Interviewer: The target is an S-protein homolog from Acereae, possibly a single domain of it: MAQTQPAASAIDLNPKYRVRITNEFSNNDDPLVIHCWSHDDDLGVHTLWMNNEWYWEFANKFLGRTHFVCNMTHGIKEKTVDVYDTYNNDLKCEREKKCNWSIREGGFLFFSEEKNSLIKYYDWW

The starting nanobody, numbered sequentially along its chain, is: QVQLVESGGGLVQAGGSLRLSCAASGFTLSINAMGWYRQAPGKEREFVAAINWDDGNTYYADSVKGRFTISRDNAKNTVYLQMNSLKPEDTAVYYCAVRLVTRRRPLPVLTYWGQGTQVTVSS

Computed backbone of the complex, before any changes:
Amino acid sequence: MAQTQPAASAIDLNPKYRVRITNEFSNNDDPLVIHCWSHDDDLGVHTLWMNNEWYWEFANKFLGRTHFVCNMTHGIKEKTVDVYDTYNNDLKCEREKKCNWSIREGGFLFFSEEKNSLIKYYDWW
Amino acid sequence: QVQLVESGGGLVQAGGSLRLSCAASGFTLSINAMGWYRQAPGKEREFVAAINWDDGNTYYADSVKGRFTISRDNAKNTVYLQMNSLKPEDTAVYYCAVRLVTRRRPLPVLTYWGQGTQVTVSS
């Protein structure tokens, strides 16, 4: 096909986004167990041992909210949090289209595009 | 009632091998992962190896990579630890752990521990 550019760009111009969750606890006493979903999709249960990561990619809806929620468990700690949300300026990751989460003993760290650094976005408590 | 039955420990000379097994029973929940931990006298318990039940992926502590192999038998809810090239510093009580999840969500992760099996490696 001589139209490599038109085929790629003509099919789908929706930008692709990625959410990545990395277990950065200091040891493997317990794994990080995550279960993520949106209104449209259940992404299943994923078990991350230390320094392992899981990510998924998606295109935002043409109209409406794109919103991913994850339940995360580490040992006796458990929390359900938003990890992507087009209605939250912090969590829509518009510049790099990548929301990077680092999950640790100290909390849920999120890479802030504005600050160009990891910040503690949620606590376990 | 959840039960973990560990076996395969014992006394072995350095350079030798042992195979541990751990069978889990007494639950209707799904297995999320099984693994092995160890604790030497006067030391904290440390992670040895784990296997995720859904995809079979395995994970090892750096100190045992290349020497130990974790495997499973799904039909028997059993995990194995093949320990090769054993060293005196491998001497410890080895504990099996099972992590269970409900099939409904949202779910807690429940961890149960075996009673331990002694592994002693003499020089």

Designer: All structures and effects here are computer predictions, and none is confirmed by experiment.

Interviewer: What does Y59→K/V109→Y do, in CDR2 and CDR3?

Designer: It is expected to hurt badly. Binder Y59 rests against target W49 and N52, and V109 against target V33 and T73. The variant has no reliable placement, so neither edit can be singled out.

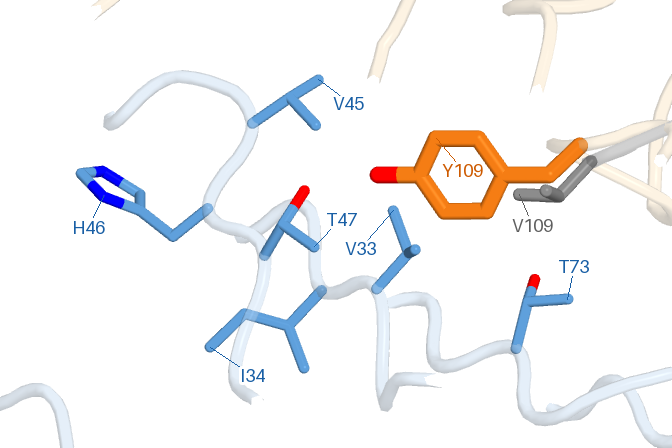
V109→Y overlaid on the earlier pose near target V33, T47 and T73, with the old side chain gray, the new orange and target residues blue. Throughout, dashed lines are the polar contacts of just the one model drawn; only those that persist from model to model count as bonds in the text.

Interviewer: And A50→V/R99→W, in the same loops?

Designer: That is predicted to be neutral. Valine keeps alanine's contact with target W49. Tryptophan trades arginine's salt bridge to target D30 for a hydrogen bond, stays against P31 and reaches W49. Its position's bond to the target D29 backbone goes, as do some framework contacts, so gains may offset losses.

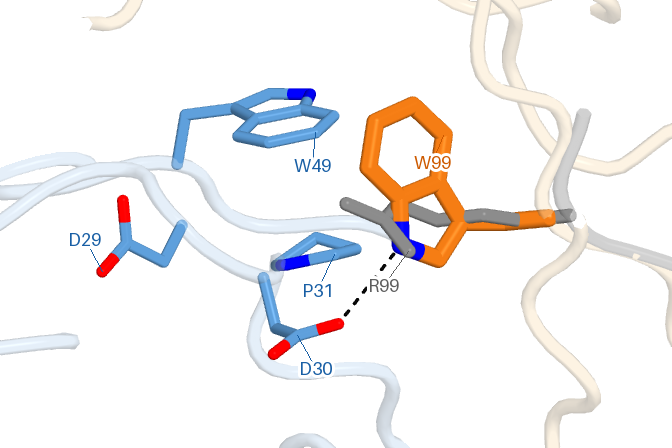
R99→W beside target D29, D30, P31 and W49.

Interviewer: What about L29→D in CDR1, with R99→K/P108→L in CDR3?

Designer: L29→D/R99→K/P108→L ranks higher and becomes the running best. Lysine preserves arginine's interactions and adds target W49. Leucine reaches target I76, and binder L107 and V109 gain backbone hydrogen bonds to target T73 and G75. Binder position 29 makes no steady contact either way, so a better-seated CDR3 is the likelier explanation.

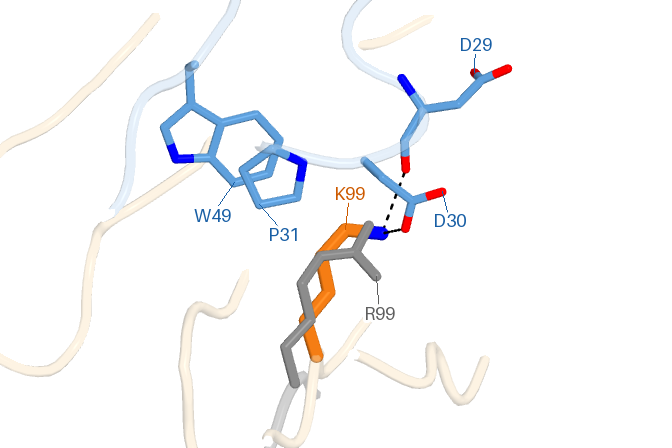
R99→K beside target D29, D30, P31 and W49.

Interviewer: How does N32→D/K99→R/R105→K fare?

Designer: It ranks far lower, with no dependable binding arrangement. In the running best, CDR1's N32 hydrogen-bonds to target T47, while CDR3's R105 only grazes the target. Arginine at 99 is compatible with the starting pose, which casts suspicion on the other edits.

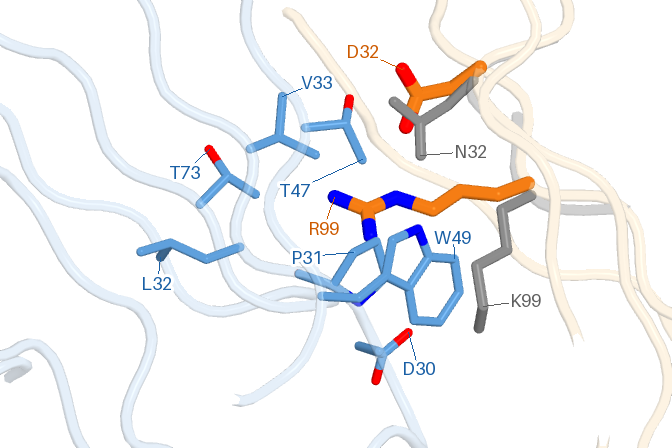
K99→R/N32→D overlaid on the earlier pose near target D30, P31, T47 and W49.

Interviewer: And N32→V/K99→Y?

Designer: The modelled interaction gets much stronger, making this the running best. Valine gives up the hydrogen bond to target T47 and just brushes V33, V45 and T47. Tyrosine loses lysine's salt bridge but lies against target P31 and W49, rings that plausibly suit an aromatic partner. CDR3 also shifts: L108 leaves target I76, L107 meets H35, and R105 regains a salt bridge to D42. The two edits share the credit.

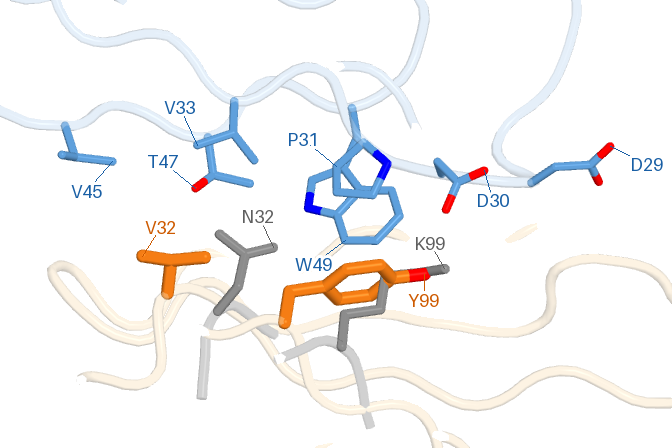
K99→Y/N32→V near target P31, V33, T47 and W49.

Interviewer: What happens with N52→D/Y99→W/V109→F?

Designer: It is predicted to be strongly deleterious, and the binder finds no convincing position. CDR2's N52 hydrogen-bonds to target W49 and the T47 backbone, and aspartate lacks its amide donor. The larger CDR3 side chains may also crowd the interface.

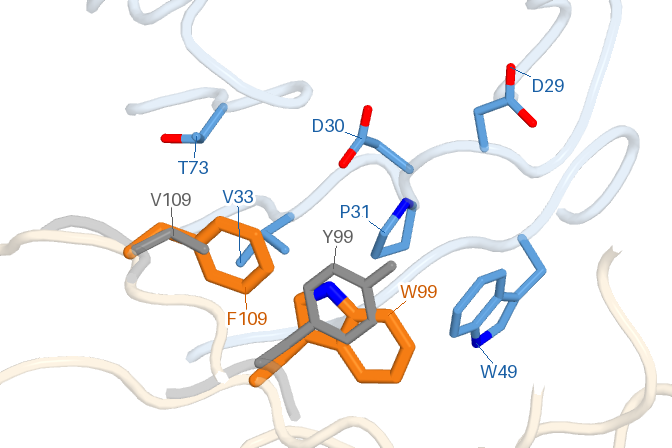
V109→F/Y99→W near target P31, V33, W49 and T73.

Interviewer: How about Y59→F/V109→D/T111→V?

Designer: This ranks far lower. Phenylalanine retains tyrosine's contacts, and binder position 111 in CDR3 loses only a faint touch on target D30. Aspartate at 109 keeps target T73 but loses V33, suggesting that a charge suits this hydrophobic spot poorly.

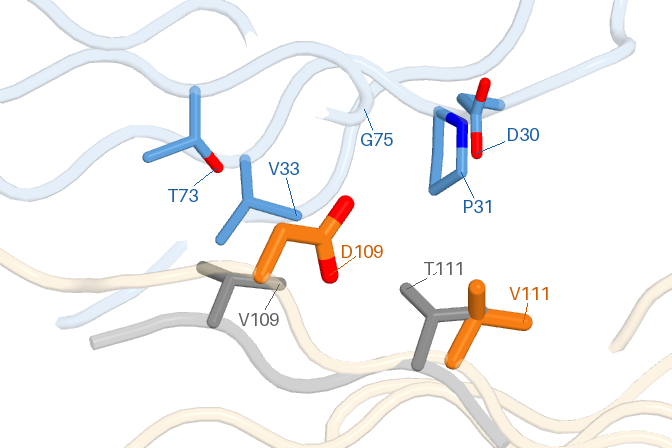
V109→D/T111→V near target D30, V33 and T73.

Interviewer: And N52→S/L107→Y/T111→D?

Designer: The modelled interaction gets much weaker. Serine seems too short to keep asparagine's hydrogen bonds, and the new aspartate sits near target D30, a like charge. Tyrosine still contacts target H35, but binder R105 loses its salt bridge. A new backbone bond from V32 to target T47 evidently does not compensate.

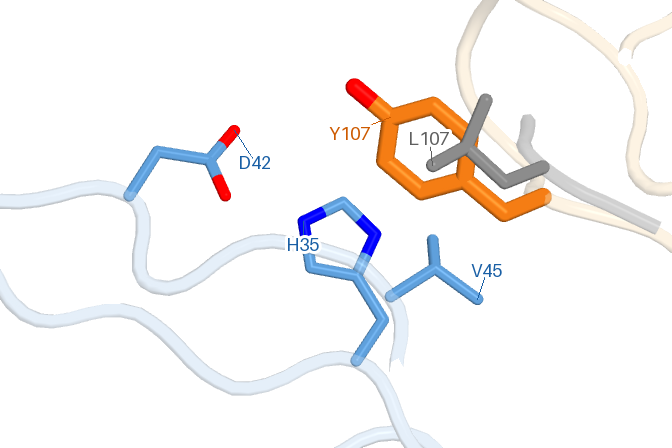
L107→Y near target H35, D42 and V45.

Interviewer: What of A50→T/N52→S, both in CDR2?

Designer: It is expected to hurt greatly, leaving the placement uncertain. Both original residues meet target W49. Similarly sized valine is tolerated at 50 in another background, so losing the asparagine is the likelier cause.

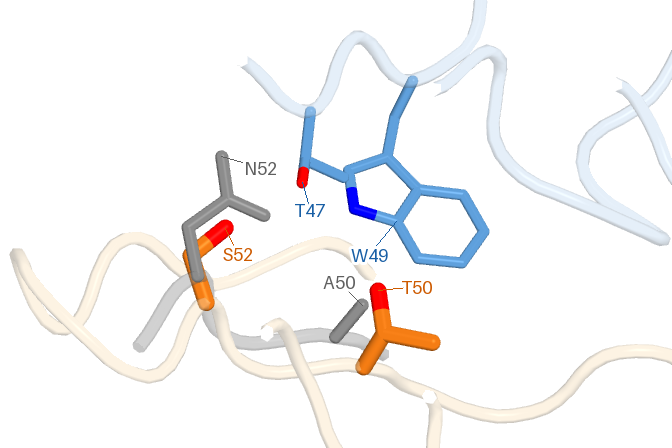
N52→S/A50→T beside target T47 and W49.

Interviewer: And D54→L in CDR2, with V109→I/T111→N?

Designer: That is predicted to bind more weakly. Isoleucine keeps target V33 and T73, while binder positions 54 and 111 still only skim target V45 and D30. The contacts do not explain the drop.

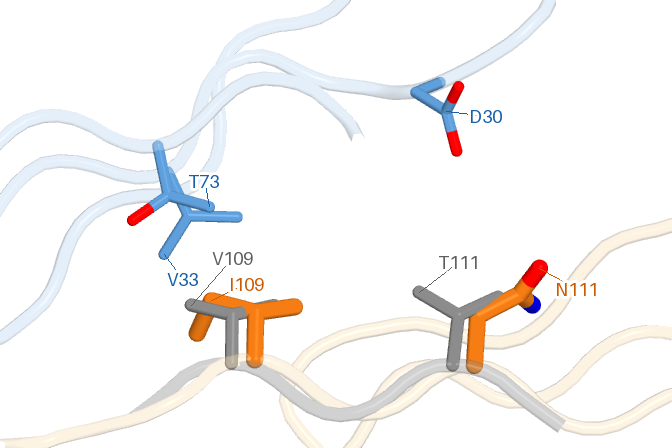
V109→I/T111→N near target D30, V33 and T73.

Interviewer: What does L107→Y/V109→I give?

Designer: It ranks far lower. Both residues keep their partners, yet the salt bridge from binder R105 to target D42 disappears. That happens in both variants with tyrosine at 107, so its bulk may displace the loop.

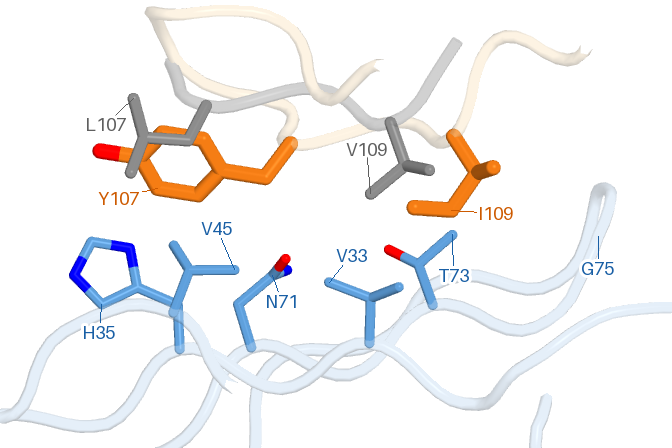
L107→Y/V109→I near target V33, H35 and T73.

Interviewer: How does A50→W/D54→E/Y59→S do?

Designer: It is predicted to be highly deleterious, with no trustworthy pose. Binder A50 and Y59 both touch target W49. Tryptophan may overfill the alanine's space, while serine removes a broad aromatic surface.

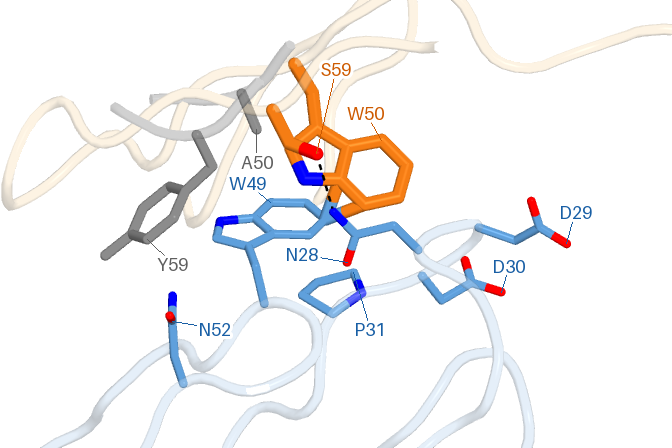
A50→W/Y59→S near target N28, W49 and N52.

Interviewer: And S30→N in CDR1, with L107→R/V109→I?

Designer: This is predicted to bind much more weakly, despite new hydrogen bonds to target D29, D30, T73 and G75. Binder position 30 still has no steady contact. Arginine abandons leucine's contact with target H35, R105 loses D42, and framework Y37 loses D29. Those losses apparently matter more.

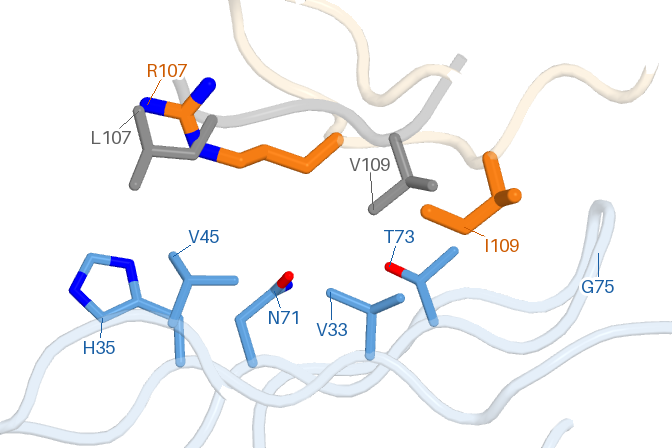
V109→I/L107→R near target V33, H35, T73 and G75.

Interviewer: What about N52→T/R105→Q/L107→N?

Designer: The modelled interaction gets far weaker, and no pose is reliable. The edits remove the amide that bonds to target T47 and W49, the charge paired with D42, and the hydrophobic side chain against H35. Any could be responsible.

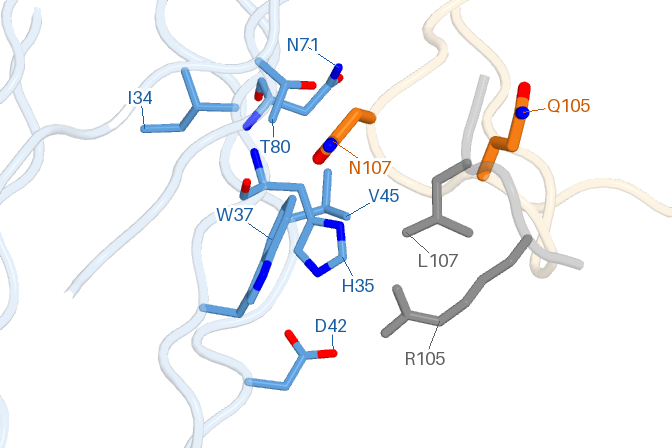
L107→N/R105→Q overlaid on the earlier pose near target H35, W37 and D42.

Interviewer: And D54→P/Y59→V/T111→I?

Designer: It ranks lower. Valine keeps target W49 but no longer reaches target N52, perhaps because it is shorter. Proline loses a marginal contact with target V45, and isoleucine remains at the fringe of D30.

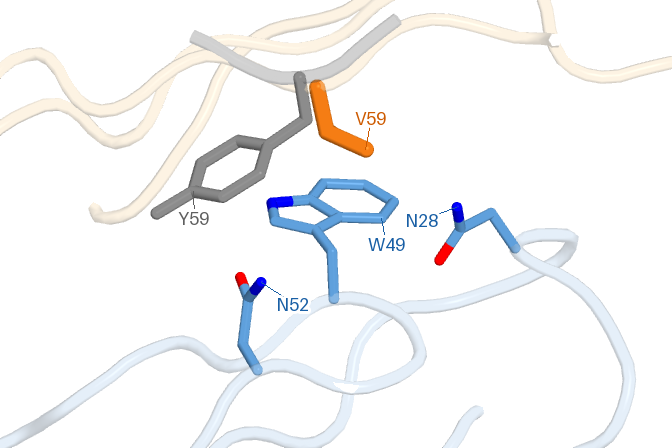
Y59→V near target N28, W49 and N52.

Interviewer: What does A50→L/L107→P do?

Designer: It is expected to hurt substantially, and the complex becomes uncertain. Leucine may crowd target W49 where alanine fits, while proline replaces the side chain against target H35 and may distort CDR3.

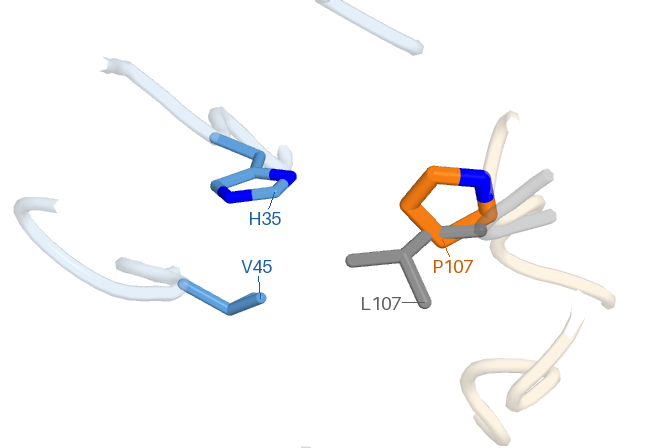
L107→P overlaid on the earlier pose near target H35 and V45.

Interviewer: Which design comes out best overall?

Designer: The one carrying L29→D/N32→V/R99→Y/P108→L. It ranks far higher than the start and has a confidently predicted interface: QVQLVESGGGLVQAGGSLRLSCAASGFTDSIVAMGWYRQAPGKEREFVAAINWDDGNTYYADSVKGRFTISRDNAKNTVYLQMNSLKPEDTAVYYCAVYLVTRRRPLLVLTYWGQGTQVTVSS

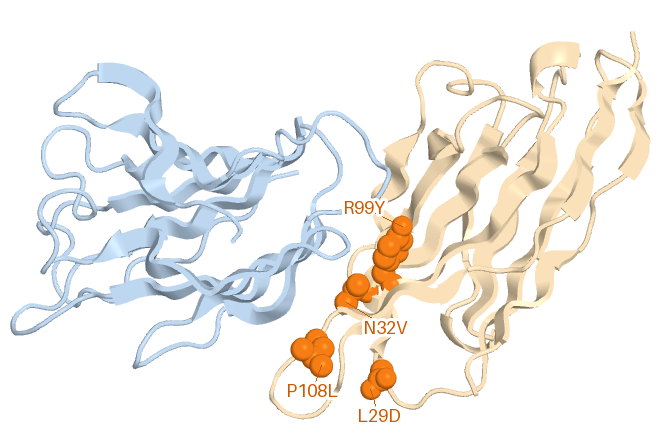
The final complex, with the target pale blue, the binder pale orange and side chains that differ from the start as orange spheres.

Interviewer: So what does this target want from a binder?

Designer: The predictions favor surrounding target W49 with framework F47, a small residue at 50, an aromatic at 59 and tyrosine at 99, which also covers target P31 and is best alongside V32. They favor N52 for hydrogen bonds to target T47 and W49, and Y37 for the backbone of target N28 and D29. In CDR3, they favor R105 pairing with target D42, L107 against H35, and compact, hydrophobic V109 against V33 and T73.

They disfavor replacing binder N52, placing bulk at 50, adding bulk or charge at 107 or 109, and putting an acid beside target D30. Since every variant combines edits, these individual preferences remain inferences.